An aspartate on an acidic helix lay at the centre of the site that this antibody Fv was modelled against. The target was a nucleotide pyrophosphohydrolase from a Candidatus Pacearchaeota archaeon, possibly one domain of it. Nothing was measured: all structures and outcomes were computed predictions.

Target: MDEMKIEEAQDKVDDLINHYGGYWEPLSMLARLVEEVGELSRAMNIKHGGKKAKFEGDGRDVEKELSDIIFTILAIANKEGIDLGKEFEEKILLDYEKCKGVYDNDEKKIKCTNEEF

Starting Fv: VH: EVQLVQSGAEVKKPGASVKVSCKASGYTFLLYAIYWVRQAPGQGLEWIGEIFTVDGIANFNEKFKSRATLTVDTSTSTAYLELSSLRSEDTAVYYCARSSGPSYWGQGTLVTVSS VL: DIQMTQSPSSLSASVGDRVTITCKASQNVKLRLAWFQQKPGKAPKGLIYSTRYLQSGVPSRFSGSGSGTDFTLTISSLQPEDFATYYCQQYVENIITFGQGTKVEIK

In silico complex, binder last:
């Protein structure tokens, strides 16, 4: 009922953006994405980095920064005519293929043979 | 379960107005726009307009812009179409539908305009 | 306005046949294309949204494909309950237009 699939999220983002005047230029959306990643990095560093925020209320919610990033990714995909649901399914299958796992007796778990993991 | 339930059939004389309601349930009303479509007897589907429930701002097919009004009542999760200055060619079944991704339709409201 | 042109306007086929309906847009609609089924006296029923995604409860014999301006609805094995009129709809930029419809008759 309250679930939203990737393709449904793309449609909703498209509706919202077109309602409020349309998409930014592609490179402007990319710049926004980079800014949002920086904001996530700051939020994560405050939460996990061992330094205290000096101001209360300067707490950035990691969940909100992640939501901003997803929104911008969906917007870029819409502008470029990309079906993210399809692309992500293909990526998952590809990563399974790349990462042919072997059992590691010492750790008692399957390990990926691709070191990029 | 997503449901859109429309008001009952109407018979109107030329020059009158009609107001059709569309009560939504089974989803977060403010997250989705509602659009309106009509179908004259034996004809195809014709878009009238769309209203964003979050702010009540509507967008119209230019053909209907001067005579159609779209409104929402968020407290009852109900959308409304009002069509004024009715003519015999406005005789049609009027549908509401939920926009954005999977689409769900009301059962339709027959509006008959006759002298 | 973006015009949507369906072909054919009608067709007649046997149970089990593969049926293909096409929809051409006058402008690029990206992937924002839906398909609807309508039986006489009933409201339209959504089949496919975002070009290829089946709505819940729609049989897997229905599929959609295409992009940009050229789109296709396919029924892989026509069933008696598939007798209906089919419409494509574009929903780009918060403007909605429908194709003229394709009537599918089963012999």
């Amino acid at each position: 009922m309250d679930e939203m699939k990737i393709e449904e999220a793309q449609d909703k983002v498209d509706d919202l953006i077109n309602h409020y005047g349309g998409y930014w230029e592609p490179l402007s959306m990319l710049a926004r994405l980079v800014e949002e990643v920086g904001e996530l990095s700051r939020a994560m560093n405050i939460k996990h980095g061992g330094k205290k925020a000096k101001f209360e209320g300067d707490g950035r919610d990691v969940e909100k920064e992640l939501s901003d990033i997803i929104f911008t990714i969906l917007a870029i995909a819409n502008k470029e005519g990309i079906d993210l649901g399809k692309e992500f399914e293909e990526k998952i299958l590809l990563d399974y293929e790349k990462c042919k796992g072997v059992y590691d007796n010492d750790e008692k778990k399957i390990k990926c043979t691709n070191e990029e993991f | 379960e997503v449901q859109l339930v429309q008001s009952g059939a109407e018979v109107k004389k030329p020059g009158a107005s009609v107001k059709v309601s569309c009560k939504a349930s089974g989803y977060t009303f403010l997250l989705y726009a509602i659009y309106w479509v009509r179908q004259a007897p034996g004809q195809g589907l014709e878009w009238i307009g769309e209203i964003f429930t979050v702010d009540g701002i509507a967008n119209f097919n230019e053909k209907f812009k001067s005579r159609a009004t779209l409104t929402v009542d968020t407290s009852t999760s109900t959308a409304y179409l009002e069509l004024s200055s009715l003519r015999s060619e406005d005789t049609a079944v009027y549908y509401c539908a939920r926009s954005s991704g999977p689409s769900y339709w009301g059962q339709g409201t027959l509006v008959t305009v006759s002298s | 306005d973006i015009q949507m042109t369906q072909s054919p306007s009608s067709l007649s086929a046997s149970v089990g046949d593969r049926v293909t309906i096409t929809c051409k847009a006058s402008q690029n609609v990206k992937l924002r294309l839906a398909w609807f089924q309508q039986k006489p006296g009933k409201a339209p029923k959504g089949l496919i949204y975002s070009t290829r995604y089946l709505q819940s409860g729609v049989p897997s014999r229905f599929s959609g494909s295409g992009s940009g301006t050229d789109f296709t609805l396919t029924i892989s094995s026509l069933q008696p309950e598939d007798f209906a009129t089919y419409y494509c709809q574009q929903y780009v930029e918060n403007i909605i237009t429908f194709g003229q419809g394709t009537k599918v008759e089963i012999k």

That aspartate, target Asp11, was flanked by Glu7, Glu8, Asp14 and Asp15, with His19 farther along the helix and Asp83 on a nearby loop. Residues were numbered sequentially along each chain, not by an antibody scheme. Each mutant was compared with its parent, the best design at that point.

## Mutant 1

With light-chain Arg52 to Thr, Tyr53 to His and Glu93 to Lys, we would expect binding on par with the parent's. Thr52 gave up a salt bridge to target Asp83. His53 kept the hydrogen bond to Asp83 and traded one to the Lys86 backbone for one to Glu7, while light-chain Tyr49 lost its own bond to Glu7.

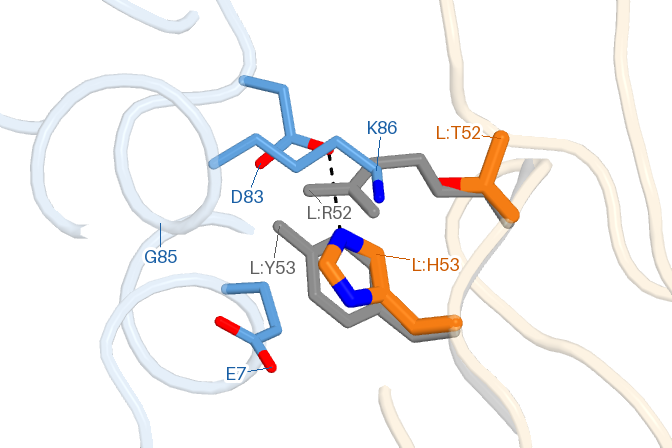
Light-chain Tyr53 to His and Arg52 to Thr near target Glu7, Asp83 and Lys86, with old side chains gray, new ones orange and target residues blue. Dashes in these pictures mark polar contacts in a single prediction; a bond that most other predictions lack is treated as absent in the text.

## Mutant 2

The pair of light-chain Tyr53 to His and Glu93 to Lys matched the parent in predicted binding. His53 again bonded to target Glu7 and Asp83, and Lys93 only grazed Asn18, against which the glutamate had rested. Retaining Arg52 made no evident difference, suggesting that its salt bridge was dispensable.

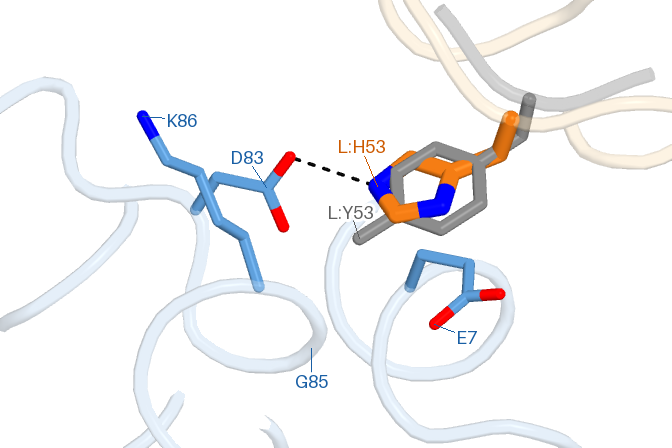
Light-chain Tyr53 to His beside target Glu7, Asp83 and Lys86.

## Mutant 3

The predicted effect of light-chain Tyr53 to His, Tyr91 to Lys and Glu93 to Lys was a large improvement in binding. Only Lys91 distinguished this design from mutant 2. The tyrosine had hydrogen-bonded to target Asp11, whereas the lysine formed a salt bridge with Asp15, probably helping to offset the helix's concentrated negative charge. Heavy-chain Tyr32 gained a bond to target Glu8, although heavy-chain Gly101 lost one to Asp11. This mutant became the parent.

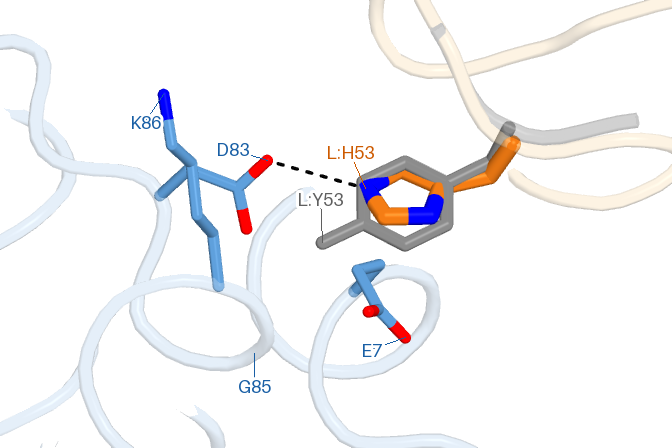
Light-chain Tyr53 to His with target Glu7, Asp83 and Lys86.

## Mutant 4

After heavy-chain Asp55 to Asn and light-chain Arg32 to Met and Arg52 to Glu, predicted binding deteriorated sharply. The complex could not be modelled reliably. In the parent, Arg32 had bridged target Asp11, Asp14 and Asp15, and Arg52 had paired with Asp83. Removing both positive charges and adding an acid plausibly ill suited this surface.

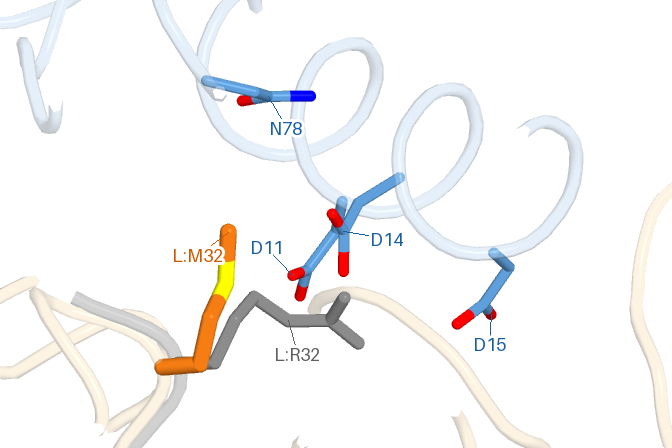
Light-chain Arg32 to Met with target Asp11, Asp14, Asp15 and Asn78.

## Mutant 5

For heavy-chain Ser100 to Ala with light-chain Tyr49 to Arg and His53 to Phe, we would expect weaker binding than the parent's. Ala100 could not hydrogen-bond to target Asp15, nor Phe53 to Glu7 and Asp83. Arg49 paired with Glu7 but also approached target Lys5, where repulsion may have offset the gain.

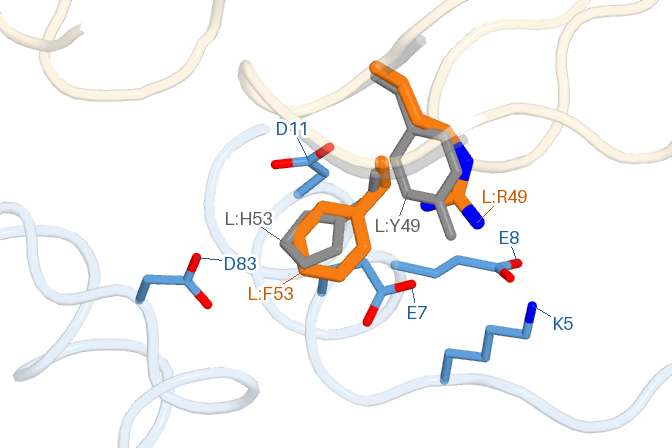
Light-chain Tyr49 to Arg and His53 to Phe near target Lys5, Glu7, Glu8 and Asp83.

## Mutant 6

Light-chain Thr51 to Ile with Arg52 to Thr outperformed the parent in predicted binding. Position 51 made no lasting contact before or after, and Thr52 forfeited the salt bridge to target Asp83, so direct contacts did not explain the gain. The interface may have settled differently: heavy-chain Gly101 regained its backbone bond to target Asp11, heavy-chain Ser100 met Lys12, and light-chain Leu31 met Gly81. Both changes were carried forward into the new parent.

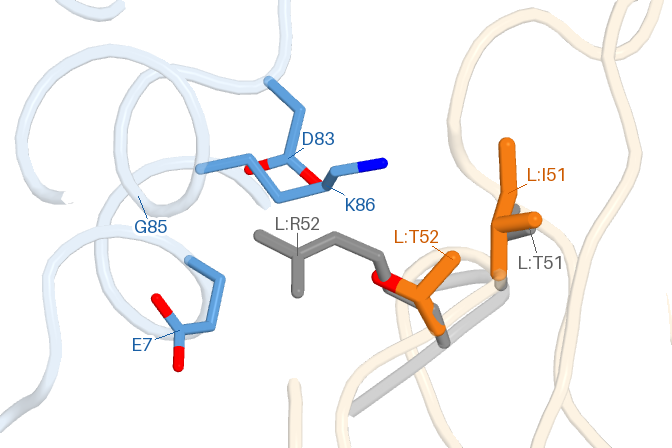
Light-chain Thr51 to Ile and Arg52 to Thr near target Glu7, Asp83 and Lys86.

## Mutant 7

Heavy-chain Phe52 to Ile with Arg98 to Asp reduced predicted binding. The phenyl ring had lain against target Asp15 and His19, but the smaller isoleucine reached only His19. Asp98 made no lasting contact, yet reversed a charge near target Glu8. Either change might have cost heavy-chain Tyr32 and Gly101 their bonds to Glu8 and Asp11.

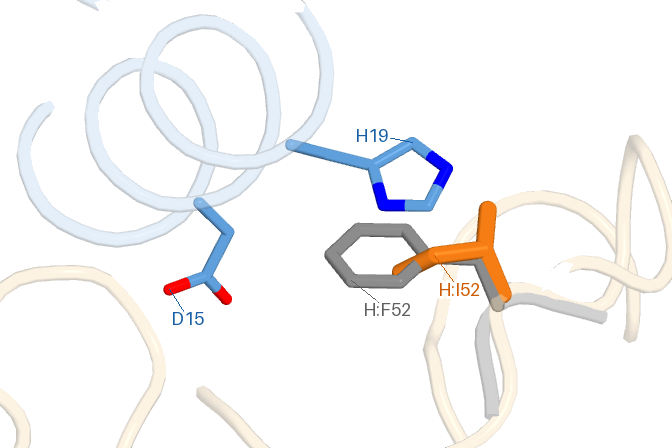
Heavy-chain Phe52 to Ile beside target Asp15 and His19.

## Mutant 8

Following light-chain Arg32 to Glu, Lys91 to Leu and Asn94 to His, modelled binding fell steeply. No dependable arrangement of the complex emerged. The changes removed both cations serving the target's aspartate cluster, put an acid in place of one, and replaced the asparagine that had bonded to the Asp15 backbone. Charge mismatch was a likely cause.

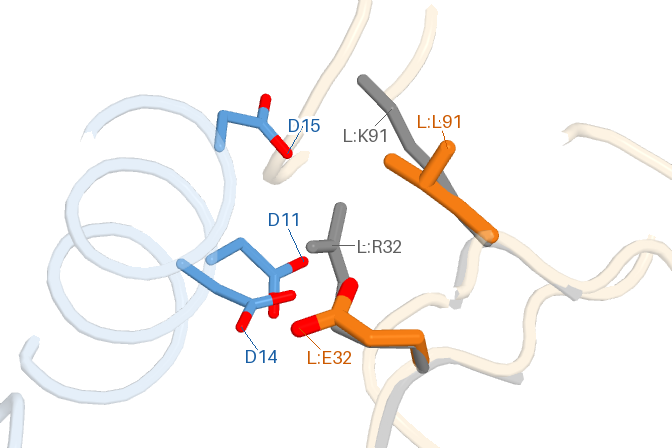
Light-chain Arg32 to Glu and Lys91 to Leu, laid onto the parent's pose, with target Asp11, Asp14 and Asp15.

## Mutant 9

With heavy-chain Asp55 to Ser and light-chain Arg32 to Phe, we would expect far weaker binding. Ser55 kept the hydrogen bond to target His19 but lost that to Tyr20. Phe32 covered target Gln10, Asp11, Asp14 and Asn78 without supplying any charge. Although light-chain Lys91 picked up a salt bridge to Asp11, this apparently could not make up for the lost polar contacts.

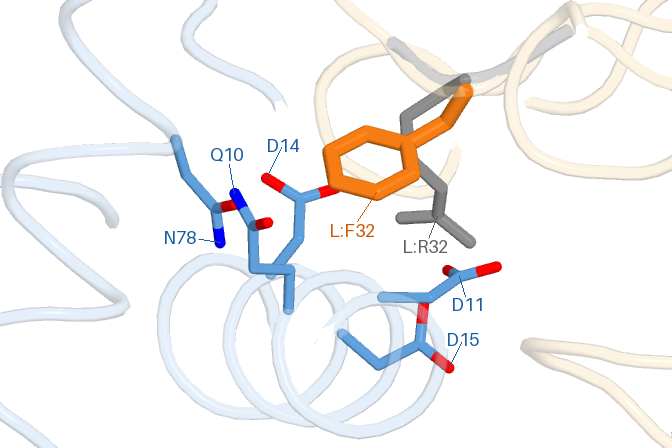
Light-chain Arg32 to Phe against target Gln10, Asp11, Asp14, Asp15 and Asn78.

## Mutant 10

Heavy-chain Leu31 to Phe with light-chain Tyr49 to Trp and His53 to Gln stood level with the parent in predicted binding. Phe31 kept the backbone bond to target Lys12 and reached Met4, while Trp49 extended to Lys5. Gln53 bonded to Lys5 and Glu7 but left Asp83, and light-chain Ser50 lost its bond to Asp11. Gains and losses seemed to balance.

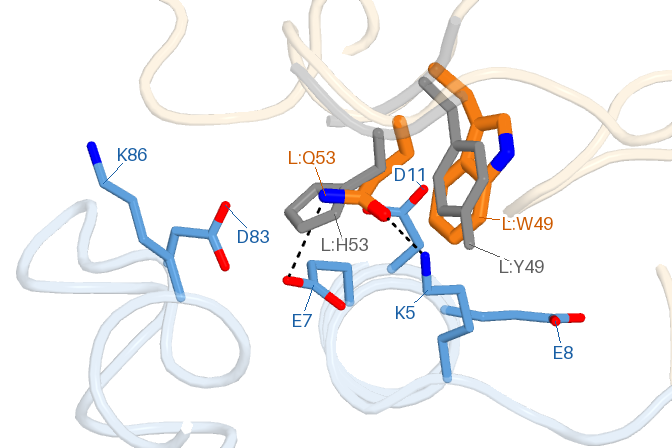
Light-chain Tyr49 to Trp and His53 to Gln near target Lys5, Glu7, Glu8 and Asp83.

## Mutant 11

The computed effect of heavy-chain Ser100 to Ala, heavy-chain Ser103 to Gly and light-chain Lys30 to Gly was neutral. Ala100 rested against target Asp11 and Lys12, and heavy-chain Ser99 took over the hydrogen bond to Asp15, perhaps compensating for the missing hydroxyl. The two residues replaced by glycine had made little or no contact.

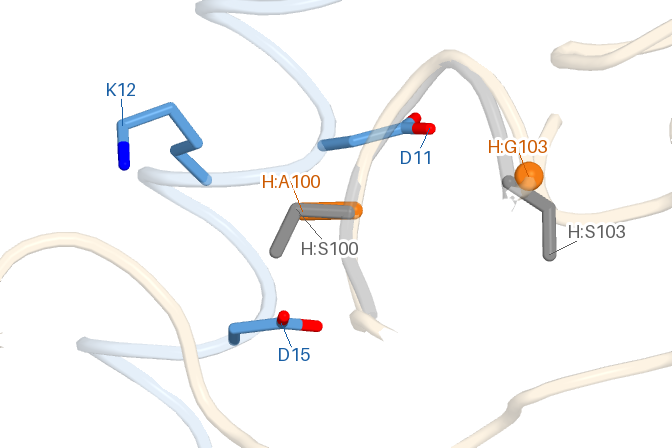
Heavy-chain Ser100 to Ala and Ser103 to Gly with target Asp11, Lys12 and Asp15.

## Mutant 12

After the light-chain reversions Thr52 to Arg and His53 to Tyr, predicted binding remained comparable. Arg52 restored the salt bridge to target Asp83, and Tyr53 bonded to Asp83 but only leaned against Glu7. As in mutants 1 and 2, the Arg52 salt bridge brought no clear advantage.

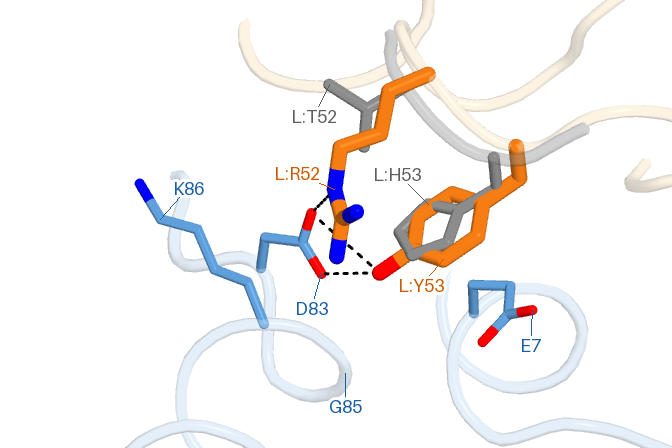
Light-chain Thr52 to Arg and His53 to Tyr near target Glu7, Asp83 and Lys86.

## Mutant 13

For heavy-chain Tyr32 to Leu with light-chain Arg32 to Asn and His53 to Asn, we would expect much weaker binding. No trustworthy complex was obtained. The replaced side chains had held target Glu8, the aspartate cluster, and Glu7 and Asp83, respectively, so several anchors were disturbed together and none could be blamed alone.

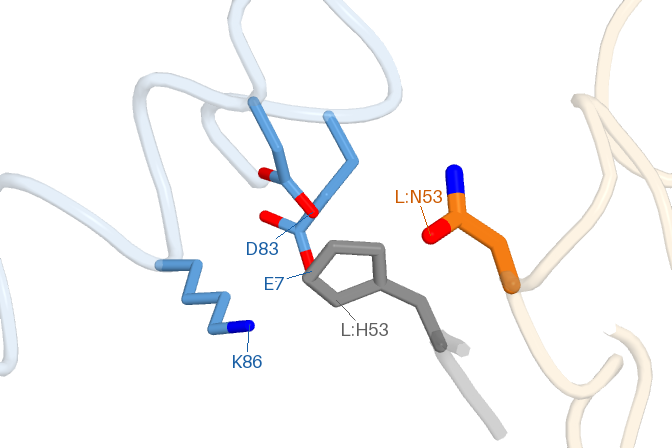
Light-chain His53 to Asn with target Glu7, Asp83 and Lys86.

## Mutant 14

Heavy-chain Ser100 to Arg with light-chain Arg32 to Asn and His53 to Ala underperformed the parent in predicted binding. Asn32 scarcely reached target Asp14, and Ala53 lost the bonds to Glu7 and Asp83. Arg100, however, took over the salt bridges to Asp11, Asp14 and Asp15. The decline was milder than in other mutants lacking Arg32, suggesting that a cation from the heavy chain could partly substitute.

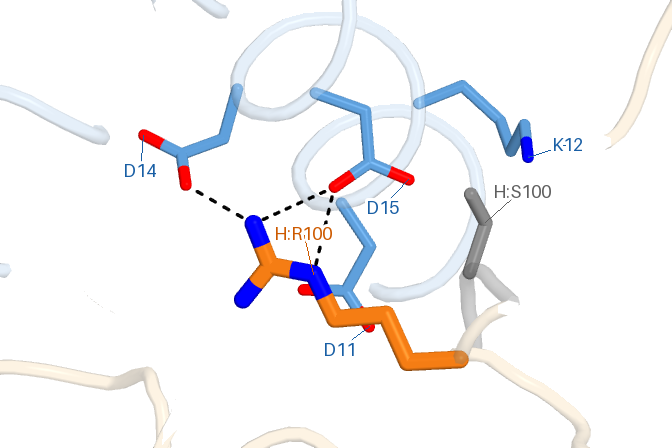
Heavy-chain Ser100 to Arg among target Asp11, Lys12, Asp14 and Asp15.

## Mutant 15

The modelled effect of heavy-chain Leu31 to Thr, heavy-chain Gly101 to Ala and light-chain His53 to Phe was a reduction in binding. Thr31 preserved the backbone bond to target Lys12, but Ala101 lost that to Asp11, possibly because its methyl group displaced the loop. As in mutant 5, Phe53 touched target Glu7 and Asp83 with no polar group to offer them.

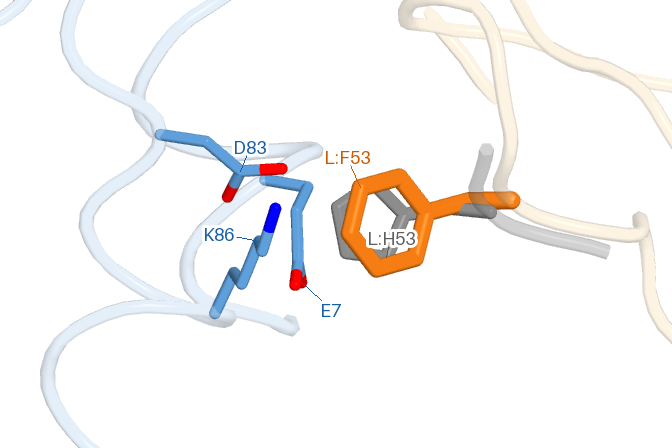
Light-chain His53 to Phe beside target Glu7, Asp83 and Lys86.

## Mutant 16

With heavy-chain Tyr32 to Ile and light-chain Ser50 to Lys, predicted binding deteriorated. Ile32 still touched target Lys12 but could not bond to Glu8, and neighbouring Leu31 lost its backbone bond to Lys12. Lys50 replaced a hydrogen bond to target Asp11 with a salt bridge, so an additional ion pair did not guarantee a gain.

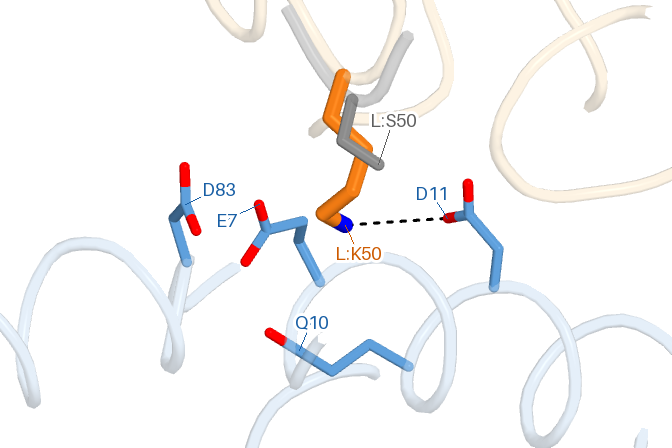
Light-chain Ser50 to Lys near target Glu7, Gln10, Asp11 and Asp83.

## Mutant 17

For heavy-chain Asp55 to Trp, Ile57 to Tyr and Pro102 to His, we would expect far weaker binding. Trp55 lay against target Leu16, His19 and Tyr20 but lost the aspartate's hydrogen bonds to the latter two. Tyr57 still touched His19, while His102 largely lost the proline's contact with Glu8. Heavy-chain Phe52 parted from His19 and light-chain Asn94 from Asn18, suggesting that the larger rings crowded this end of the site.

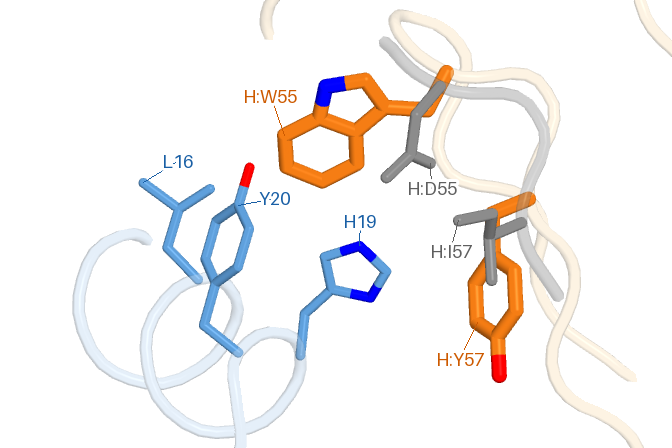
Heavy-chain Asp55 to Trp and Ile57 to Tyr against target Leu16, His19 and Tyr20.

## Final design and target preferences

Mutant 6 was the best design overall, carrying light-chain Thr51 to Ile, Arg52 to Thr, Tyr53 to His, Tyr91 to Lys and Glu93 to Lys. It was predicted to bind far better than the starting Fv, with moderate confidence in the modelled interface.

Final Fv: VH: EVQLVQSGAEVKKPGASVKVSCKASGYTFLLYAIYWVRQAPGQGLEWIGEIFTVDGIANFNEKFKSRATLTVDTSTSTAYLELSSLRSEDTAVYYCARSSGPSYWGQGTLVTVSS VL: DIQMTQSPSSLSASVGDRVTITCKASQNVKLRLAWFQQKPGKAPKGLIYSITHLQSGVPSRFSGSGSGTDFTLTISSLQPEDFATYYCQQKVKNIITFGQGTKVEIK

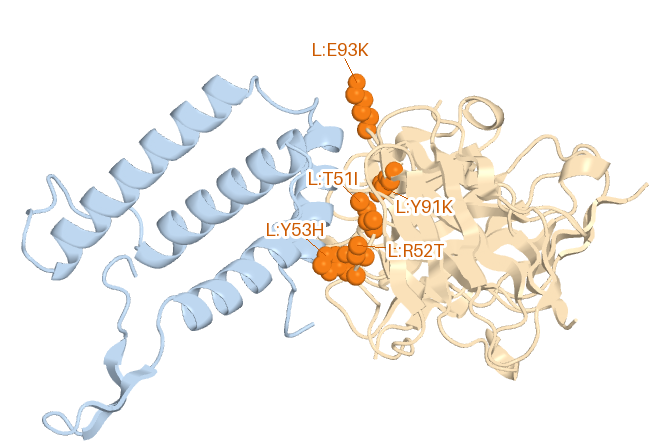
The final complex, with the target pale blue, the binder pale orange and side chains differing from the start as orange spheres.

The predictions chiefly favored positive charge facing target Asp11, Asp14 and Asp15, supplied by light-chain Arg32 and Lys91. Lys91 was the one change whose benefit was isolated, and every mutant lacking Arg32 fared worse, although each also carried other changes.

Around this core, the predictions favored a hydrogen-bonding side chain at light-chain 53 for target Glu7 and Asp83, heavy-chain Tyr32 for Glu8, and heavy-chain Gly101 for a backbone bond to Asp11. At target His19 and Tyr20, they favored heavy-chain Asp55 as a compact polar partner, with the ring of heavy-chain Phe52 against His19. These preferences were inferred from combined changes. Light-chain 52 accepted either Arg or Thr.

The features to avoid, on these predictions, were neutral or acidic replacements for the two central cations, Phe at light-chain 53, aliphatic residues at heavy-chain 32, and added bulk around target His19.